# Nanobody design against immunity protein Imm1

Target, immunity protein Imm1 from Actinokineospora alba: MHVLTTTAPFGATLRTTDGGGVASELVVGIHDNRGALYYSDDTGSWYTHGPTPDDHGPVYAEVDFPDHSEIPAADIRAALTEYVHKQARPIGVTWKQDPFAG

Starting nanobody (both chains are numbered sequentially): QVQLQQSGGGLVQAGGSLRLSCAASGRSSSSKPIGWFRQAPGKEREFVGGIRSGGTIPTYADSVRGRFTISRDDAKATVYLQMNSLKPEDTAVYYCATYDFSSSTSLSLDNLIWGQGTQVTVSS

In silico complex, binder last:
């Protein structure tokens, strides 16, 4: 018998602050061994760019991401650690810029 | 599929204020970013500002920074553009837009779902 381990999709938002309020945000979506990130600050916004195609944009707990955003969960965890320590957009993953960043 | 319904707009004297609304409906509408764009006659459509659903940090074009404010009401799936200190140069059709992640493989202005547009006219 094959036991299927189903982990519910998980979404969260992490923020950094400065003296004027929220300075950056990192939106996390993760399910099983895969996930995606969205980062924003006052200079722009970015989604992770994943090496493996995923059709029709991945969704984690009702958080949508564009196609080709999915990366391994291990890379998500490393990026979260980097974000907490550096309070800046993680550089250990590949990003694609959101055109809404002006 | 997401649909965007705009409201607000009209005629106002320079120095005045207007508030535009962009209400999103459809699948995952509360999770999608909303951008504001404007197009003056004879010019290309230009970015004004935007905000991601679930996010709290708006971005703005330099030409409107400090005068325009973007806010959101998640319960209504609505994003607002508050325009203050309006100038005749702000006269344009204003559009809100979002991505259609279900039909696109790339982040491109060519893959946006657009609201219907609303005219803003600022007289001197």
């Amino acid at each position: 018998m094959h036991v299927l381990t189903t982990t519910a999709p998980f979404g969260a938002t992490l923020r950094t602050t400065d003296g004027g309020g929220v300075a950056s945000e990192l939106v996390v979506g993760i399910h099983d061994n895969r996930g995606a990130l969205y980062y924003s600050d006052d200079t722009g916004s970015w989604y992770t760019h994943g090496p493996t195609p995923d059709d029709h944009g991945p969704v984690y707990a009702e958080v949508d991401f564009p196609d080709h955003s999915e990366i391994p969960a291990a890379d998500i965890r490393a990026a979260l650690t980097e974000y907490v320590h550096k309070q800046a957009r993680p550089i250990g993953v590949t990003w694609k810029q959101d055109p809404f960043a002006g | 599929q997401v649909q965007l319904q705009q409201s607000g707009g009209g005629l106002v004297q320079a120095g005045g204020s207007l508030r535009l609304s962009c209400a999103a409906s459809g699948r995952s509408s509360s999770s999608k970013p909303i951008g504001w764009f404007r197009q003056a006659p004879g010019k290309e459509r230009e970015f004004v500002g935007g905000i991601r659903s679930g996010g709290t940090i708006p971005t703005y074009a330099d030409s409107v920074r400090g005068r325009f404010t973007i806010s959101r009401d998640d319960a209504k799936a609505t994003v607002y553009l508050q325009m203050n200190s309006l100038k005749p140069e702000d006269t344009a059709v204003y559009y809100c837009a979002t991505y259609d992640f279900s039909s696109s493989t790339s982040l491109s202005l060519d893959n946006l779902i657009w609201g219907q547009g609303t005219q803003v006219t600022v007289s001197s």

All structures and outcomes here are computed rather than measured, so real binding may differ.

## Trial 1

Q: Binder K32 forms a salt bridge with target D64, R52 rests against target Y38, and F101 lies on target D64, F65 and P66. What does K32P/R52Y/F101V do?

A: The calculation disfavors it and finds no reliable binding arrangement. Two positive charges and an aromatic ring go at once, so no single swap can be blamed.

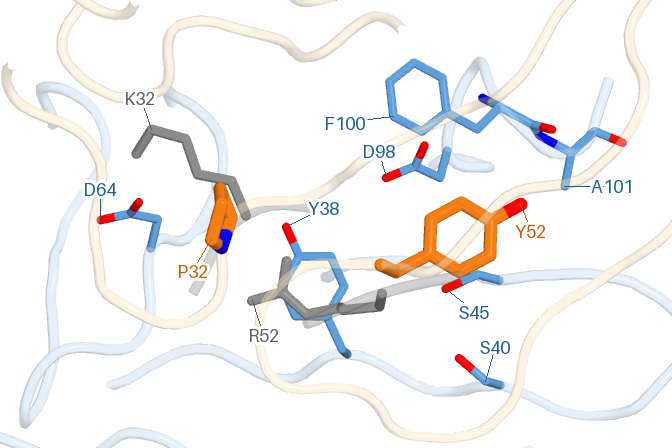
Binder swaps R52Y and K32P near target Y38 and D64, with old side chains gray, new ones orange and target residues blue. Here and below, any dashes link polar atoms that lie close in one sampled model; only those that persist from model to model count as bonds in the text.

## Trial 2

Q: Binder T59 grazes target D41 and A101, T98 grazes target F100, and L107 nestles among target Y47, P66, K96 and P99. How does T59N/T98V/L107V fare?

A: It is predicted to impair binding, and the new contacts are uncertain. Valine may be too short to reach leucine's partners, though either threonine swap could contribute.

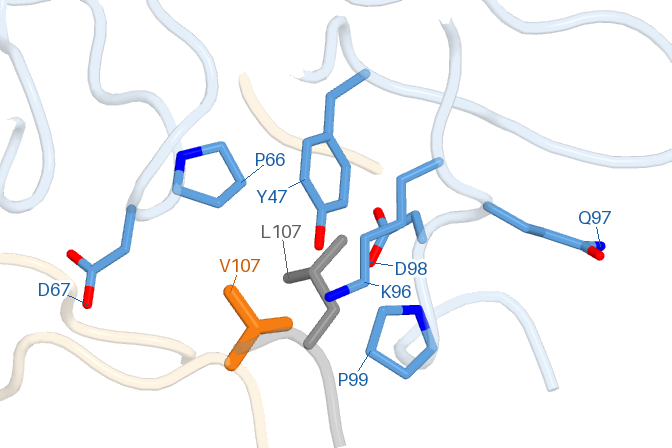
Binder L107V with target Y47, P66, K96 and P99.

## Trial 3

Q: Binder T56 hydrogen-bonds to target E25 through backbone and side chain, while S102 and S104 have no lasting partners. What follows from T56Y/S102I/S104H?

A: Predicted binding worsens, with no dependable placement of the nanobody. All three side chains grow, so crowding is one possible cause.

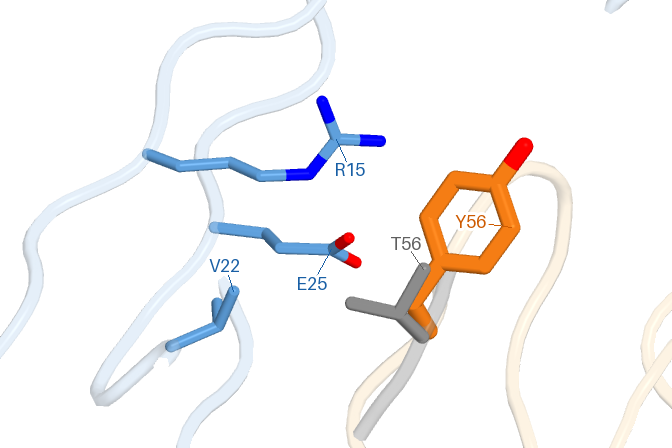
Binder T56Y with target R15, V22 and E25.

## Trial 4

Q: Binder G35 sits at the edge of target F100, and G54 skims target T13, R15 and E25. What about G35D/G54A?

A: The pair is disfavored by the calculation, which cannot settle on a complex. Such light contacts explain little, but the loops may need glycine's flexibility, or aspartate may sit poorly beside a hydrophobic ring.

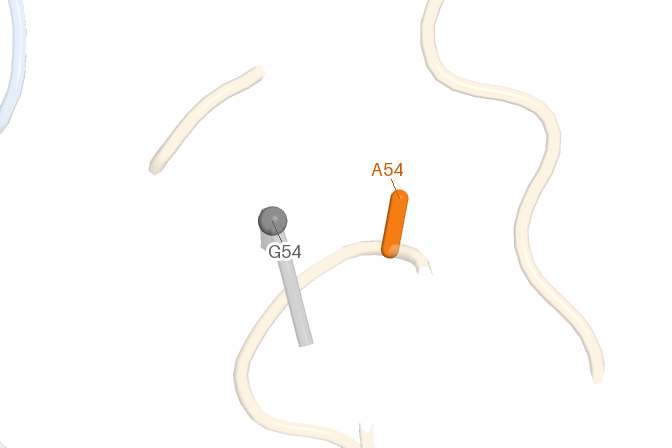
Binder G54A, overlaid on the earlier design's pose.

## Trial 5

Q: Binder T56 bonds to target E25, F101 covers target D64 to P66, and S102 has no regular partner. How does T56N/F101V/S102F compare?

A: It is expected to impair binding, and its position on the target is unclear. A new ring at 102 may not replace the one removed from 101, although T56N complicates that reading.

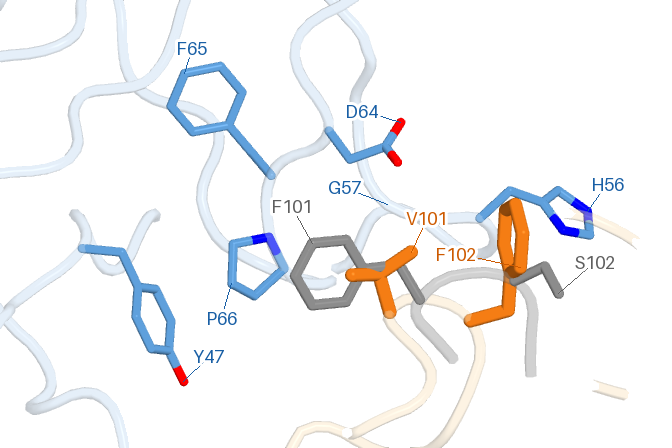
Binder F101V and S102F with target Y47, D64, F65 and P66.

## Trial 6

Q: Binder K32, in CDR1, pairs its charge with target D64. What is the effect of K32A alone?

A: The calculation favors it, and it becomes the current lead. A32 only brushes target Y47, but binder S31 gains hydrogen bonds to Y47 and the backbone of target D64. Elsewhere, binder T105 loses its contact with target D67, and binder R52 approaches the like-charged target R15.

Removing the long lysine probably lets CDR1 settle differently, which appears to be worth more than the salt bridge.

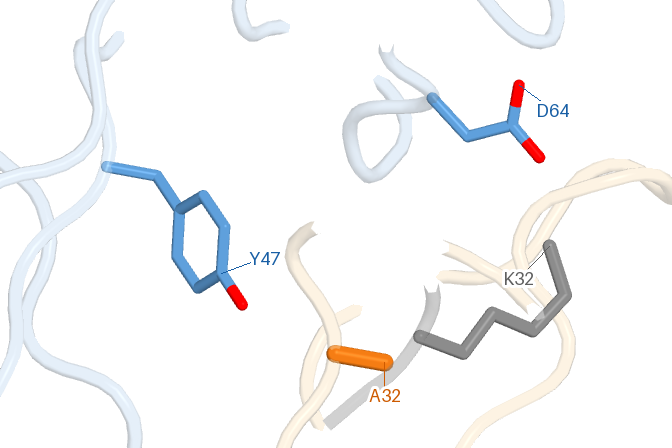
Binder K32A with target Y47 and D64.

## Trial 7

Q: Binder F101, in CDR3, now contacts target Y47 as well as D64, F65 and P66. What happens with F101M?

A: This swap is predicted to impair binding and leaves the docking uncertain. Methionine is hydrophobic too, so this patch of target rings probably prefers phenylalanine's flat, rigid shape.

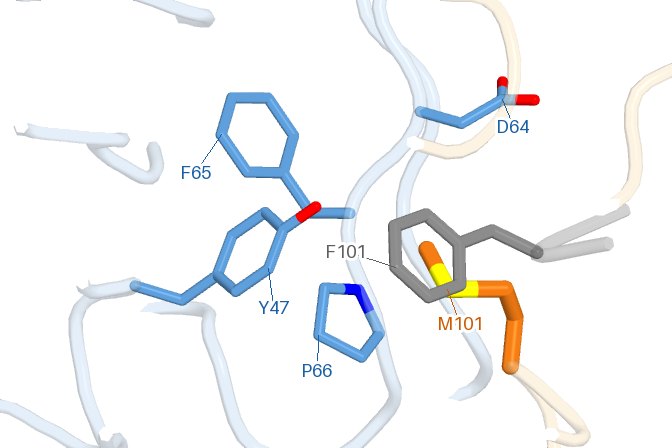
Binder F101M with target Y47, D64, F65 and P66.

## Trial 8

Q: Binder S28 skims target D64, S31 hydrogen-bonds to target Y47 and D64, and A97 grazes target F100. What does S28D/S31V/A97P bring?

A: It is strongly disfavored by the calculation, with no trustworthy complex. Each swap is a plausible cause: aspartate brings negative charge near target D64, valine lacks a hydroxyl, and proline may distort the base of CDR3.

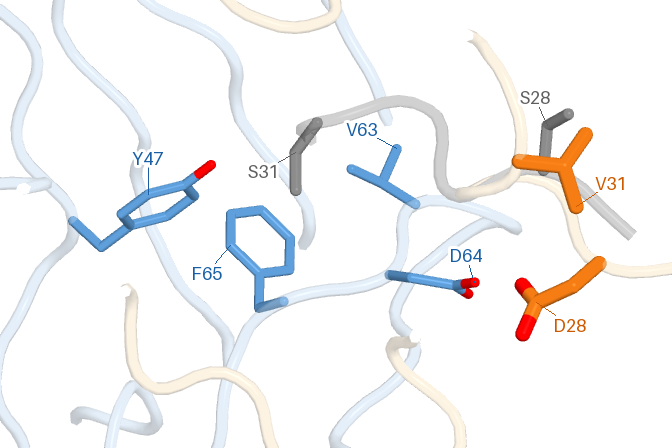
Binder S31V and S28D, overlaid on the earlier design's pose, with target Y47 and D64.

## Trial 9

Q: Binder S31 bonds to target Y47 and D64, and I57 lies against target V22, S24, E25 and D41. How does S31T/I57V perform?

A: Predicted binding is essentially unchanged, and the current lead stays. T31 keeps both hydrogen bonds and nestles against target Y38, Y47 and F65, while V57 keeps its neighbors and adds target A23. Binder R52 also reaches target V27, and binder T59 bonds to the backbone of target D41.

The swaps preserve a hydroxyl and a hydrophobic side chain, which may explain the tolerance. Extra contacts need not bring a gain.

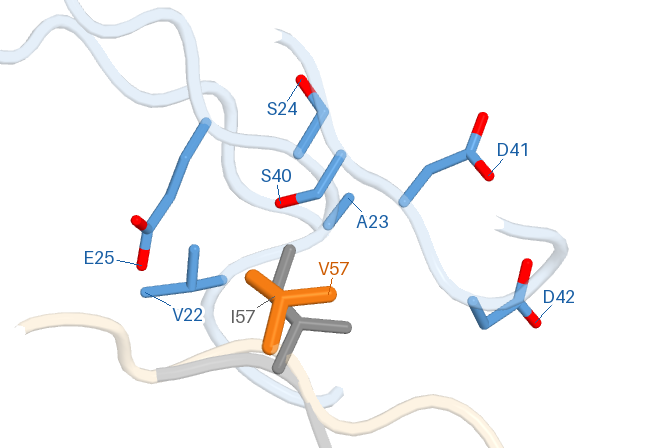
Binder I57V with target V22, A23, S24, E25 and D41.

## Trial 10

Q: Binder I57 rests on target V22, S24, E25 and D41, and L107 on target Y47, P66, K96 and D98. What comes of I57Y/L107I?

A: The pair is predicted to impair binding severely, and no clear binding mode emerges. Tyrosine may be too bulky at 57, or isoleucine's branch near the backbone may fit poorly at 107.

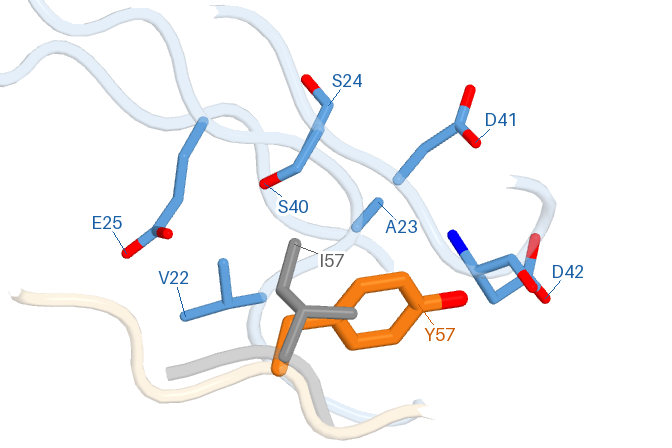
Binder I57Y, overlaid on the earlier design's pose, with target V22, S24, E25 and D41.

## Trial 11

Q: Binder G55 grazes target E25, I57 sits on the patch around target V22 and D41, and S104 skims target H56, G57 and D67. How is G55N/I57L/S104G judged?

A: It is favored by the calculation, and all three swaps pass into the current lead. L57 lies against target V22, A23 and D41, while N55 brushes target R15 and G104 brushes target P58 and D67. Binder S106 gains a hydrogen bond to target D67, and binder T56 loses both bonds to target E25.

Leucine may seat CDR2 better, or glycine may relax CDR3, but the credit cannot be divided.

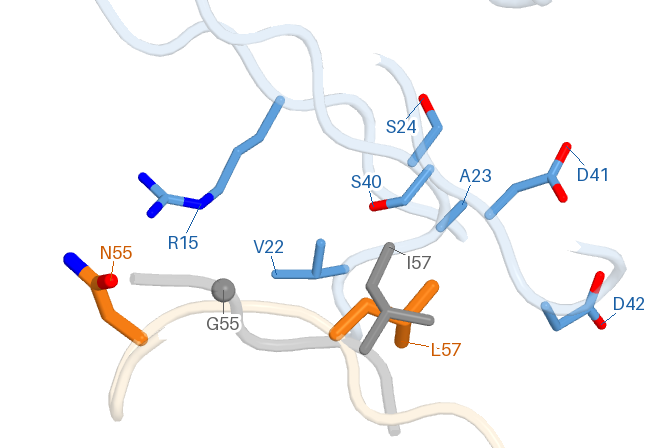
Binder I57L and G55N with target R15, V22, A23 and D41.

## Trial 12

Q: Binder F101 still covers target Y47, D64, F65 and P66. What does adding a hydroxyl through F101Y do?

A: The calculation heavily disfavors it and cannot place the binder reliably. The hydroxyl may lack room or be buried without a partner. Together with F101M, this suggests that both shape and nonpolar character matter here.

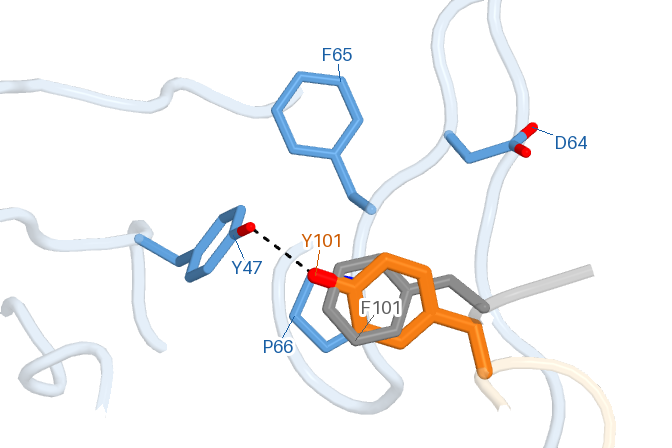
Binder F101Y with target Y47, D64, F65 and P66.

## Trial 13

Q: Binder T56 now only skims target R15 and E25, and S102 grazes target P58. Where does T56V/S102L take the design?

A: It is predicted to improve binding and becomes the current lead. V56 rests against target R15 and V22, and L102 against target D64. Binder S30 and S31 gain hydrogen bonds to D64 as binder S29 loses its hold there, and binder S106 gives up its bond to target D67.

With the bonds to target E25 already gone, a methyl probably serves position 56 better than a hydroxyl. Leucine adds contact surface too, so either swap may be responsible.

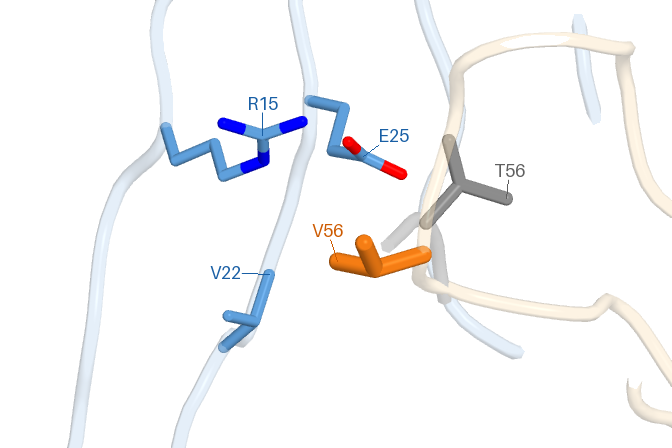
Binder T56V with target R15, V22 and E25.

## Trial 14

Q: Binder L102 leans on target D64. What is the result of L102F?

A: Predicted binding is greatly impaired, and the arrangement becomes doubtful. Serine and leucine are both accommodated here, so the rigid ring may crowd D64 and the CDR1 bonds around it.

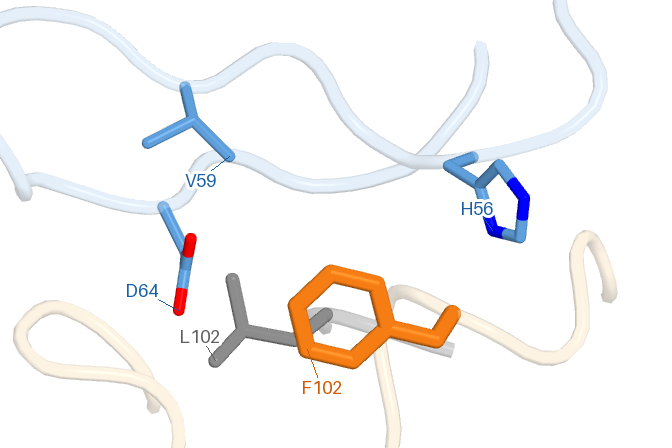
Binder L102F with target H56, V59 and D64.

## Trial 15

Q: Binder P33 and L112 both press on target F100, and L107 contacts target Y47, P66, K96, D98 and P99. How does P33W/L107V/L112F turn out?

A: The set is strongly disfavored by the calculation, and its contacts cannot be read. Two larger rings may overfill the space around target F100, while valine may leave a gap at 107.

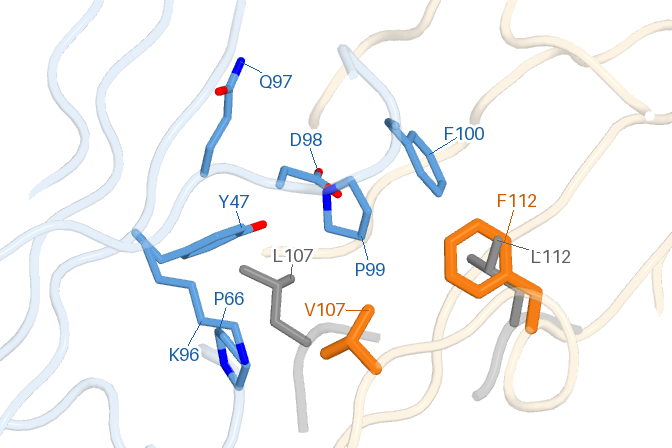
Binder L107V and L112F, overlaid on the earlier design's pose, with target Y47, P66, P99 and F100.

## Trial 16

Q: Binder N55 has no persistent partner, whereas L57 touches target V22, A23, S24, S40 and D41. What does N55G/L57S change?

A: It is expected to impair binding substantially, with no convincing placement. Earlier leads carry glycine at 55, so the likelier cause is small, polar serine failing to cover leucine's patch.

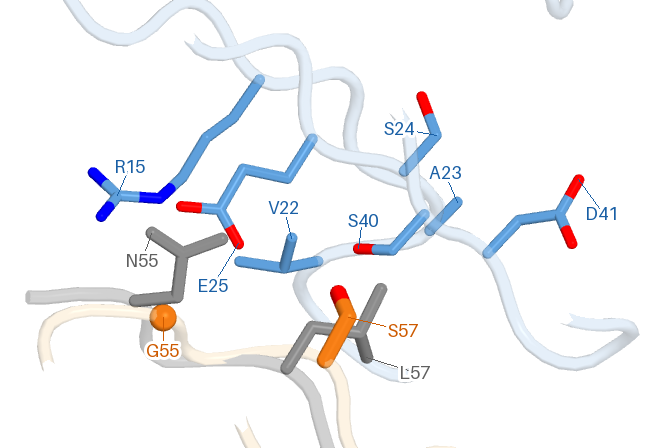
Binder L57S and N55G with target R15, V22, A23, S24 and D41.

## Trial 17

Q: Binder G104 skims target G57 and D67, and S106 skims target P66 and D67. What about G104E/S106N?

A: The calculation disfavors it by a wide margin and yields no dependable complex. Glutamate may be repelled by target D67, or the larger side chains may strain this CDR3 turn.

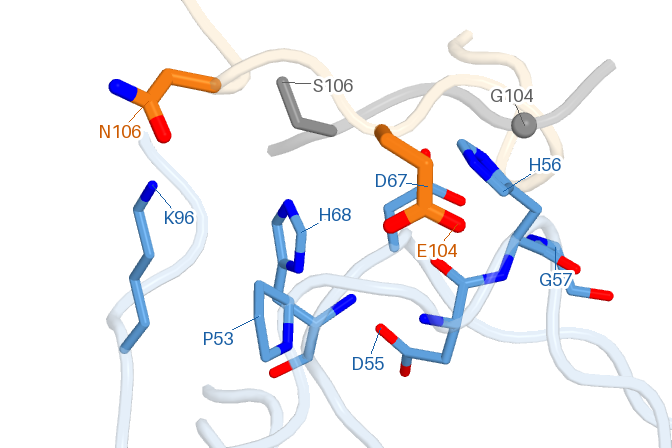
Binder G104E and S106N, overlaid on the earlier design's pose, with target D55, G57 and D67.

## What the predictions favor

The best design overall comes from trial 13 and carries K32A/G55N/T56V/I57L/S102L/S104G. It is strongly favored over the start by the calculation, although its modelled interface is only moderately certain.

Final sequence: QVQLQQSGGGLVQAGGSLRLSCAASGRSSSSAPIGWFRQAPGKEREFVGGIRSGNVLPTYADSVRGRFTISRDDAKATVYLQMNSLKPEDTAVYYCATYDFLSGTSLSLDNLIWGQGTQVTVSS

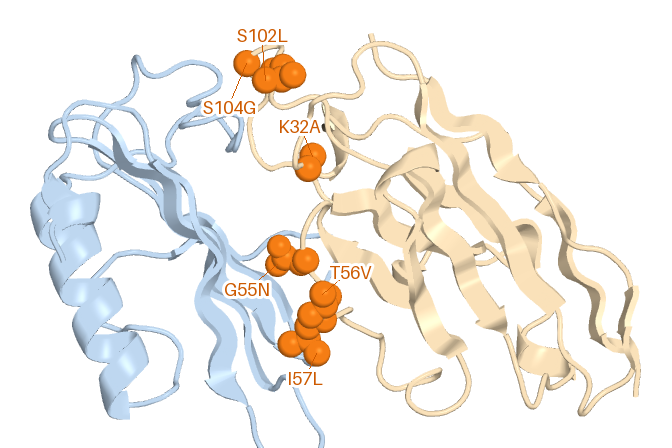
The final complex, with the target pale blue, the binder pale orange and side chains that differ from the start as orange spheres.

The predictions favor a binder that covers target Y47, F65 and P66 with phenylalanine at 101 and reaches from Y47 to P99 with leucine at 107. Target F100 is enclosed by binder P33, F37, F47, Y99 and L112, with Y99 also bonding to target D98.

Around target D64, the favored arrangement has hydroxyl side chains at binder 30 and 31, alanine at 32 and leucine at 102. Near target V22, it has medium-sized aliphatic residues at binder 56 and 57. Binder R52 meets target Y38 and Y47, and binder T105 makes a backbone hydrogen bond with target D67.

Single swaps argue against lysine at binder 32, methionine or tyrosine at 101, and phenylalanine at 102. Combined swaps suggest, less firmly, avoiding tyrosine or serine at 57, valine or isoleucine at 107, added bulk around target F100, and acidic side chains near target D64 and D67.